Q: The target is the hydrogenase assembly protein HypC: MCLGIPVKVVEIKGKQGIGDIGGVRREVDLRFLEDVKVGDYVILHAGFAIQKLNEEEAKETLSFLEKMNM

The starting antibody Fv, numbered sequentially along its heavy (H:) and light (L:) chains, is: VH: QVQLVQSGAEVKKPGASVKVSCKASGYTFEDHVMNWMRQAPGQGLEWMGYIFPHLGKTTYADKFQGRVTFTLDTSISTAYMELSRLRSDDTAVYYCARRNVGSDAFDYWGQGTLVTVSS VL: DVVMTQSPLSLPVTLGQPASISCRSSQSLALIYGDYDLHWYLQKPGQSPQLLIYLASNRASGVPDRFSGSGSGTDFTLKISRVEAEDVGVYYCMQNLQEEATFGQGTKLEIK

Structure prediction before any mutation:
Amino acid sequence: MCLGIPVKVVEIKGKQGIGDIGGVRREVDLRFLEDVKVGDYVILHAGFAIQKLNEEEAKETLSFLEKMNM
Amino acid sequence: QVQLVQSGAEVKKPGASVKVSCKASGYTFEDHVMNWMRQAPGQGLEWMGYIFPHLGKTTYADKFQGRVTFTLDTSISTAYMELSRLRSDDTAVYYCARRNVGSDAFDYWGQGTLVTVSS
Amino acid sequence: DVVMTQSPLSLPVTLGQPASISCRSSQSLALIYGDYDLHWYLQKPGQSPQLLIYLASNRASGVPDRFSGSGSGTDFTLKISRVEAEDVGVYYCMQNLQEEATFGQGTKLEIK
């Protein structure tokens, strides 16, 4: 089972990023994605952003995790 | 105990291909980027590229683009490096090494595989 | 490509004396959170490389405290406070910040 965590990208420097989930900041490696912008949501796995979510996907994923108390 | 065990030494002629295996144990294979390096006799370390098992994504150093292919068999936690159109200057010890998630360093290395290319 | 330049390339040292190895990168290795994506490896004769220092200054597990790393930006140093016979080998710095990792040329440490 993939334990990918949705985070909001709040800072980008090249292929390095900072993600935010619930006010907690995390380093995010963006090397596997293209055209990520500040404000985008991404799935974080093993330190890498592995998937970019659109706004609807992000809302659904965050709502799902909230219901599972994650 | 993290361990990377590579296949045995190979002797090849120019123009042939070689496929080196790297079997991983002691950790979650899919969570760690696997890197490949080589070292020609008496020379320094040269990075060849990597594969990330979780995504199957590869990156190849420019020098090797078009000649090297990284593949996986996740059912046996094994990574493979295949180098084609071998030349005498491809004679080297080839290493696999695991990327540490937190530090980006290569924290565990295979024992090395000598590939000799001679006419 | 980030070029990594080590000096010296050959380092003869008397047992018990300090040693110092320099590594310079053609670009800054700074990470967003202030660490540096710069690592040191030792390759003892006939062995695979082993990690000594990660993120410029942190000793890897099992590495004696006579080894230390320092530096910032583009200039980094590995120091051995008192060289022992088991320290013989080739030392490499490596950056892994960019998509393509690169190694320095290596510094061969030997006992004179």
């Amino acid at each position: 089972m993939c334990l990918g965590i949705p985070v909001k990208v709040v800072e980008i420097k090249g292929k390095q990023g900072i993600g935010d989930i619930g006010g907690v900041r995390r380093e995010v490696d963006l090397r596997f994605l293209e055209d990520v912008k500040v404000g985008d949501y991404v799935i974080l796995h093993a330190g890498f952003a592995i998937q970019k979510l659109n706004e609807e996907e992000a809302k659904e994923t965050l709502s799902f995790l909230e219901k599972m108390n994650m | 105990q993290v361990q990377l065990v590579q296949s045995g030494a190979e002797v090849k002629k120019p123009g042939a291909s070689v496929k080196v295996s790297c079997k991983a144990s002691g950790y979650t294979f899919e969570d760690h980027v696997m890197n490949w390096m080589r070292q020609a006799p008496g020379q320094g370390l040269e990075w060849m590229g990597y594969i990330f098992p979780h995504l199957g994504k590869t990156t190849y150093a420019d020098k090797f683009q078009g000649r090297v292919t990284f593949t996986l068999d996740t059912s046996i936690s094994t990574a493979y490096m295949e180098l084609s159109r071998l030349r005498s200057d491809d004679t080297a010890v080839y290493y696999c090494a695991r990327r540490n998630v937190g530090s980006d360093a290569f924290d565990y290395w295979g024992q090395g595989t000598l590939v000799t290319v001679s006419s | 490509d980030v070029v990594m330049t080590q000096s010296p390339l050959s380092l003869p040292v008397t047992l018990g004396q300090p040693a110092s190895i320099s590594c310079r990168s053609s670009q800054s290795l700074a990470l967003i959170y202030g660490d540096y994506d710069l690592h040191w490896y030792l390759q003892k004769p006939g062995q695979s490389p082993q990690l000594l220092i990660y993120l410029a200054s942190n000793r890897a597990s099992g590495v004696p405290d006579r080894f230390s790393g320092s530096g910032s930006g583009t200039d980094f140093t590995l120091k051995i406070s008192r060289v022992e016979a088991e320290d013989v080998g080739v030392y490499y710095c490596m950056q892994n910040l960019q998509e393509e990792a690169t190694f320095g040329q290596g510094t061969k440490l030997e006992i004179k």

A: All structures and binding changes here are computational predictions, not measurements.

Q: What does L:Y33->N in CDR-L1 do?

A: It is computed to be favorable, and this variant becomes the parent sequence. Tyrosine only rests against target E27, whereas asparagine also hydrogen-bonds to it. The benefit could come from that bond or simply from shedding a bulky ring. Elsewhere, L:E99 gains contact with target R31.

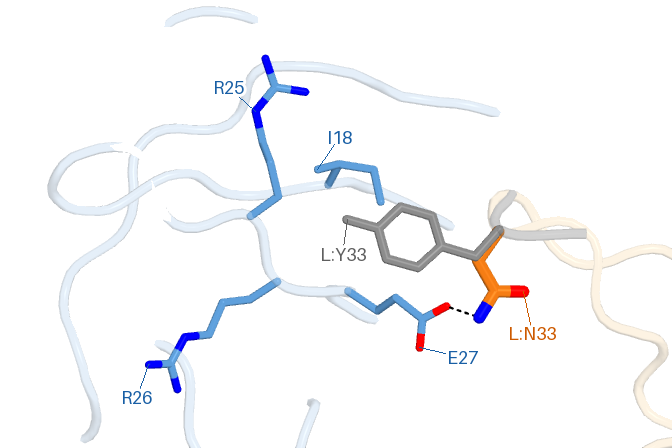
L:Y33->N near target I18 and E27, with the old side chain gray, the new one orange and target residues blue. Throughout, dashed lines are the polar contacts of just the one model drawn; some don't hold up in repeat predictions, and the text doesn't count them.

Q: How does H:F52->V in CDR-H2 fare?

A: It scores far below the parent sequence and is dropped. The phenylalanine lies against target F32 and F48. No reliable pose emerges with valine, which is probably too short to span that aromatic patch.

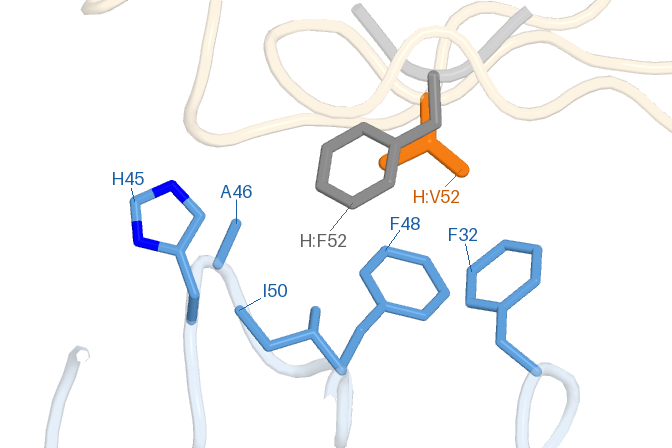
H:F52->V beside target F32, F48 and I50.

Q: And H:D31->W in CDR-H1?

A: This is predicted to diminish binding greatly, so aspartate stays. In the starting design it hydrogen-bonds to target H45. The variant cannot be placed with confidence, but a bulky indole might both break that bond and crowd the site.

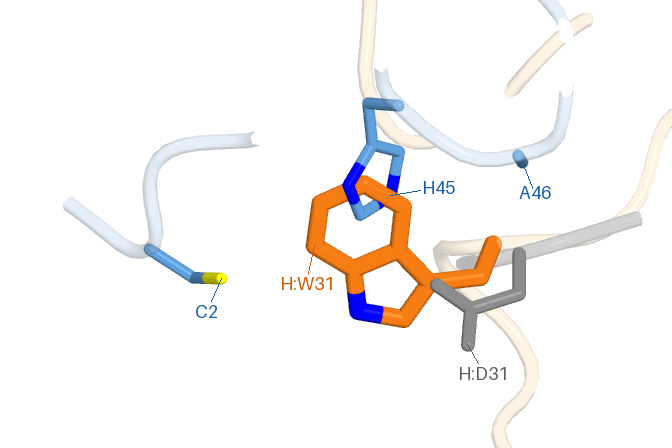
H:D31->W overlaid on the earlier design's pose, near target C2, H45 and A46.

Q: What about H:R99->E in CDR-H3?

A: The modelled interaction gets stronger, and the replacement joins the parent sequence. Arginine leans on target F48 but, in the starting design, brings a positive charge near target R31. Glutamate instead forms a salt bridge with that residue, plausibly turning repulsion into attraction. H:D104 also pairs with target R31, while H:K57 and L:A30 gain backbone-mediated hydrogen bonds with target F32 and K13, respectively. H:V101 loses touch with target A46, and L:E99 largely leaves target R31.

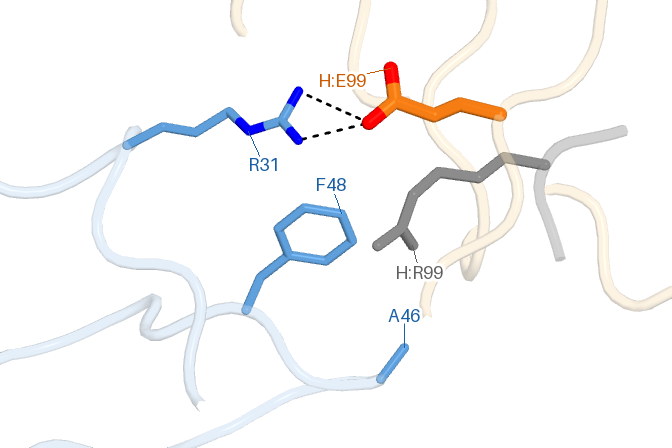
H:R99->E with target R31, A46 and F48.

Q: What happens with L:E99->Y in CDR-L3?

A: It scores about level with the parent sequence, which is retained. Glutamate only grazes target R31, while tyrosine lies against target K15 and R31. Gains and losses may cancel out: H:D104 gains a salt bridge to target K15, but H:E99 nears the like-charged target D29 and L:N33 loses its packing against target E27.

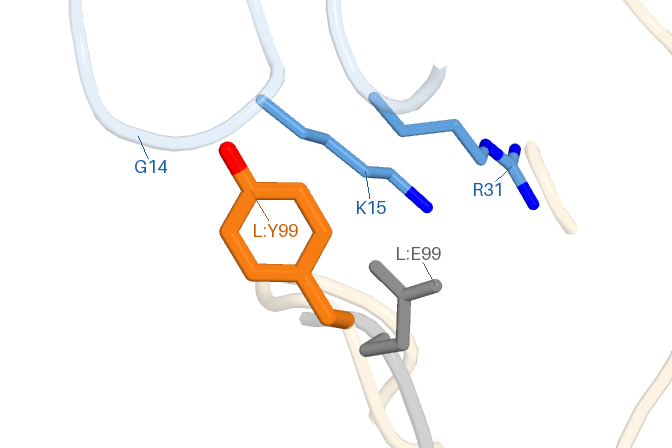
L:E99->Y near target G14, K15 and R31.

Q: How does L:I32->L in CDR-L1 compare?

A: It is computed to be roughly neutral, so isoleucine remains. Both residues nestle against target E11, K13, Q16 and I18 and make a backbone hydrogen bond to Q16. Leucine also touches target G17, but these similarly sized hydrophobic side chains appear interchangeable.

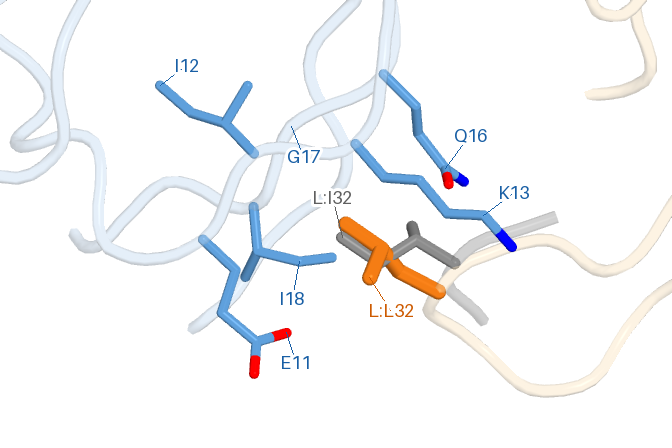
L:I32->L among target E11, K13, Q16 and I18.

Q: And L:N33->S?

A: Predicted binding hardly moves, and asparagine is kept. Serine gives up the packing against target E27 but preserves the hydrogen bond, so a smaller side chain seems sufficient.

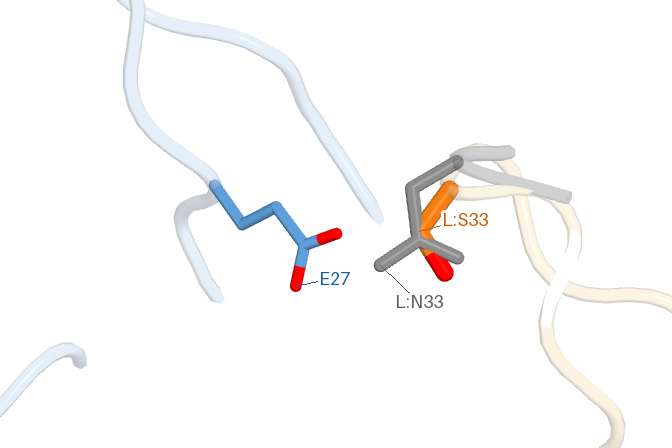
L:N33->S beside target E27.

Q: What comes of H:Y50->V in CDR-H2?

A: The modelled interaction gets weaker, so tyrosine stays. Its ring contacts target F32, whereas valine merely brushes target R31. The effect seems to spread: among other shifts, H:L55 loses target F32, H:H54 loses a hydrogen bond to target H45, and H:D104 switches its salt bridge from target R31 to K15. The ring may help seat the whole loop.

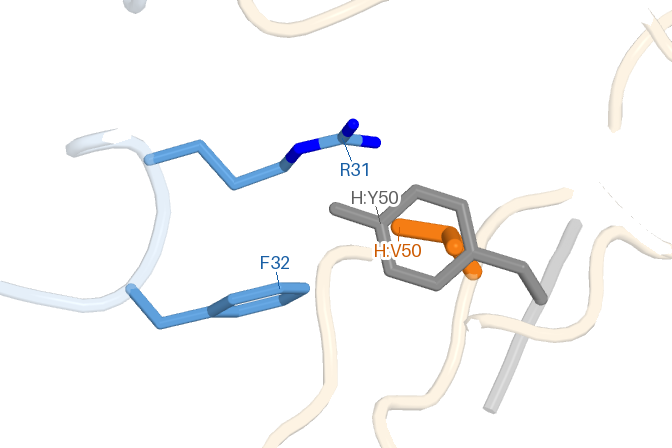
H:Y50->V with target R31 and F32.

Q: Back in CDR-L1, how does L:N33->I fare?

A: It scores on a par with the parent sequence, which keeps its asparagine. Isoleucine still rests against target E27, but its side chain cannot hydrogen-bond, so that bond appears dispensable. Since asparagine, serine and isoleucine all do about equally well, the earlier gain over tyrosine more likely reflects reduced bulk than polarity.

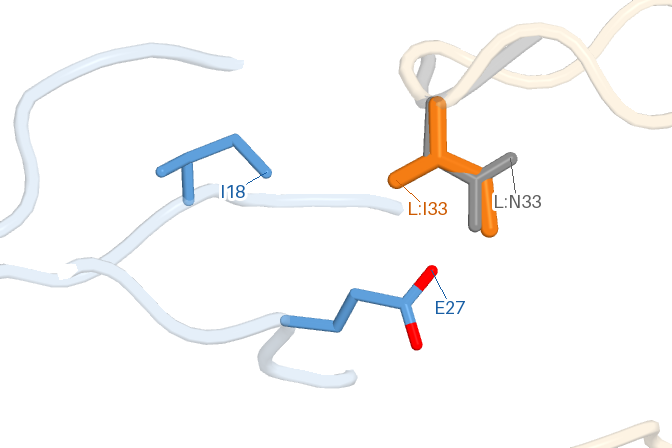
L:N33->I near target I18 and E27.

Q: What does H:L55->D do in CDR-H2?

A: It is computed to be unfavorable and is set aside. Leucine sits against target F32 and I50, while aspartate finds no lasting contact. A short, charged group is probably a poor match for this nonpolar surface. H:Y50 picks up contact with target R31, and H:E99 moves near the negative charge of target D29.

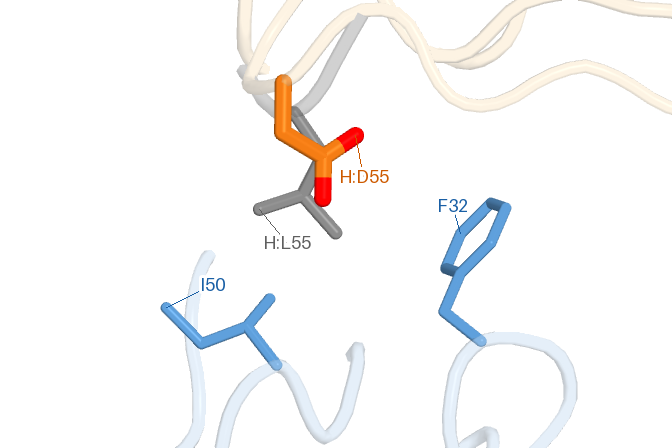
H:L55->D beside target F32 and I50.

Q: And H:L55->Y at the same position?

A: That variant scores far below the parent sequence, so leucine stays. There is no trustworthy pose to show what becomes of the contacts with target F32 and I50. Tyrosine may be too long and rigid for the space. Taken with the aspartate result, this suggests a preference for a nonpolar side chain of moderate size.

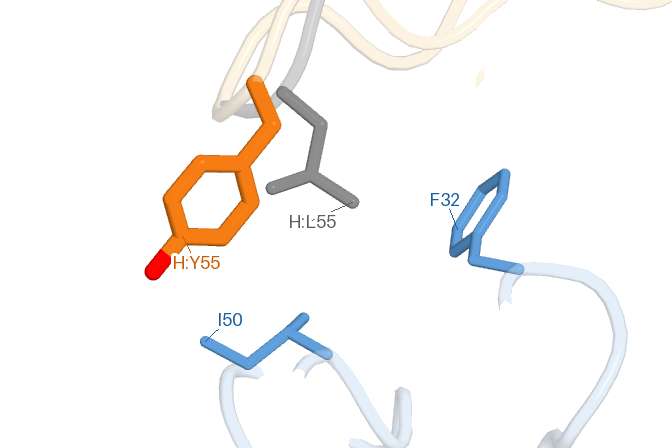
H:L55->Y with target F32 and I50.

Q: What is the effect of L:I32->W in CDR-L1?

A: The modelled interaction gets much weaker, and the variant is discarded. Isoleucine fits against the target strands carrying E11, K13, Q16 and I18, with a backbone hydrogen bond to Q16. The placement of the tryptophan variant is too uncertain to read contacts from. Because leucine is tolerated here, the size of the indole is the likely problem.

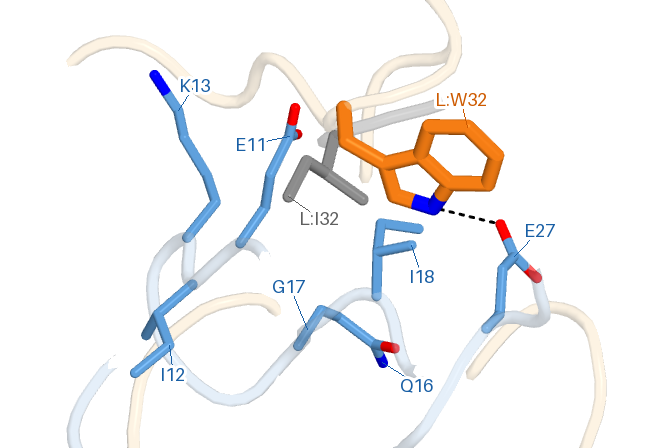
L:I32->W among target E11, K13, Q16, I18 and E27.

Q: How about L:E99->Q in CDR-L3?

A: It is predicted to leave binding essentially unchanged, and glutamate remains. Glutamine settles against target R31, which glutamate only skims. H:Y50 also reaches target R31, while H:E99 again approaches the like-charged target D29. With acidic, amide and aromatic side chains scoring alike, this light-chain position seems to contribute little.

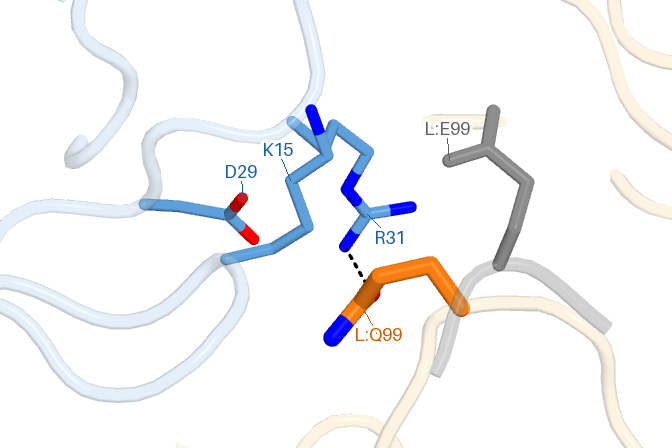
L:E99->Q near target K15, D29 and R31.

Q: What does H:F52->V do now that the parent sequence carries H:E99?

A: It is again computed to be strongly unfavorable, and phenylalanine is retained. In the parent sequence the ring still lies against target F32 and F48, and valine again yields no dependable pose. The salt bridge gained in CDR-H3 apparently cannot make up for losing that aromatic contact.

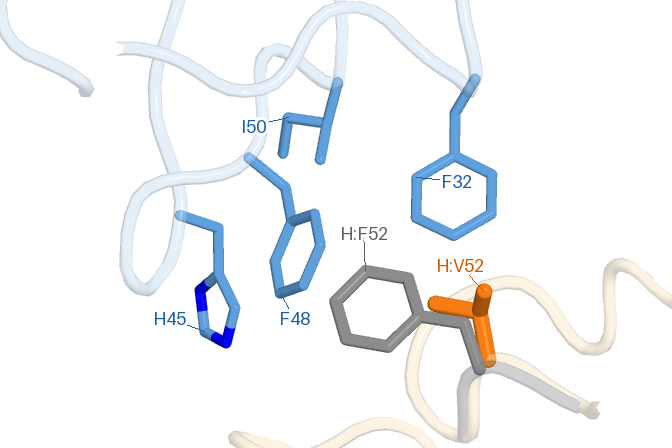
H:F52->V overlaid on the earlier design's pose, near target F32, H45, F48 and I50.

Q: What happens with H:D104->Y in CDR-H3?

A: It is predicted to boost binding and enters the parent sequence. Aspartate forms a salt bridge with target R31 but also sits close to the negatively charged target D29. Tyrosine has only glancing contact with target Q16, D29 and R31, so new packing hardly explains the gain. Relief of the repulsion may outweigh the lost salt bridge, especially as H:E99 still pairs with target R31.

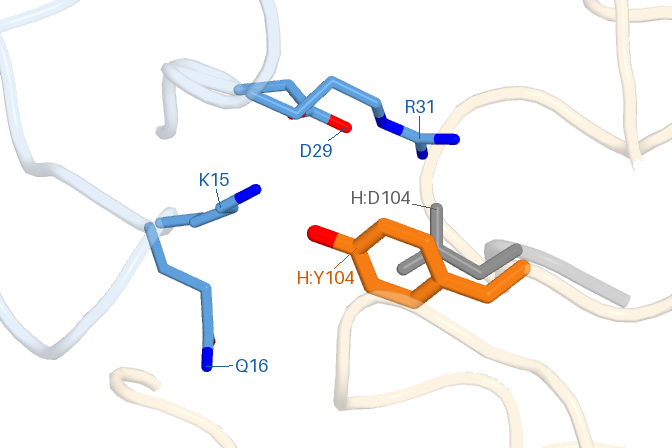
H:D104->Y with target K15, Q16, D29 and R31.

Q: And L:A30->L in CDR-L1?

A: The modelled interaction stays about the same, so alanine is kept. Both residues make a backbone hydrogen bond with target K13, and the longer side chain adds no contact, which probably explains the indifference.

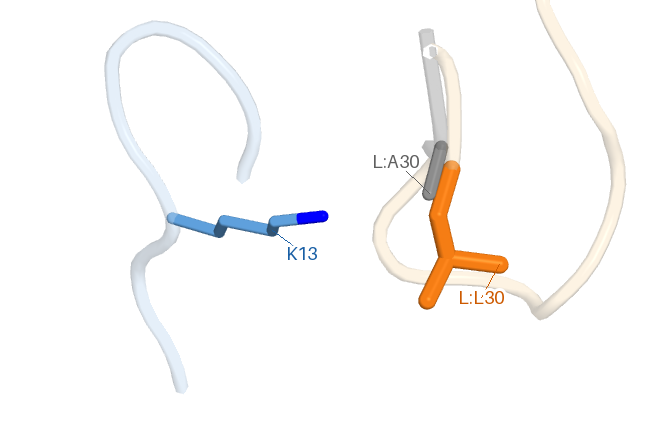
L:A30->L beside target K13.

Q: Which variant ranks highest overall?

A: The one combining L:Y33->N, H:R99->E and H:D104->Y. It scores far above the starting design, and its interface is predicted with moderate confidence.

Its sequence is: VH: QVQLVQSGAEVKKPGASVKVSCKASGYTFEDHVMNWMRQAPGQGLEWMGYIFPHLGKTTYADKFQGRVTFTLDTSISTAYMELSRLRSDDTAVYYCARENVGSYAFDYWGQGTLVTVSS VL: DVVMTQSPLSLPVTLGQPASISCRSSQSLALINGDYDLHWYLQKPGQSPQLLIYLASNRASGVPDRFSGSGSGTDFTLKISRVEAEDVGVYYCMQNLQEEATFGQGTKLEIK

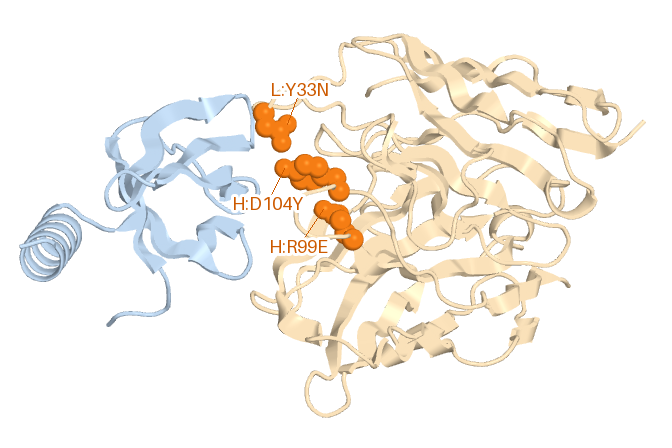
The whole final complex, with the target pale blue, the binder pale orange and the side chains that differ from the start as orange spheres.

Q: What does this target want from a binder?

A: The predictions favor aromatic and aliphatic cover for the nonpolar patch of target F32, F48 and I50: rings at H:Y50 and H:F52, and a medium-sized hydrophobic side chain at H:L55. Nearby, H:D31 and H:H54 hydrogen-bond to target H45. On the light chain, they favor isoleucine or leucine at position 32, against the target stretch from E11 to I18, and something smaller than tyrosine at position 33, beside target E27.

Charge seems to need careful placement. The predictions prefer glutamate at H:99, facing target R31, but uncharged tyrosine at H:104, where an acid comes close to target D29. L:A30 and L:E99 tolerate the replacements tried. The changes to avoid are shrinking either CDR-H2 ring at H:Y50 or H:F52 to valine, putting an acid or a large ring at H:L55, and placing tryptophan at H:D31 or L:I32.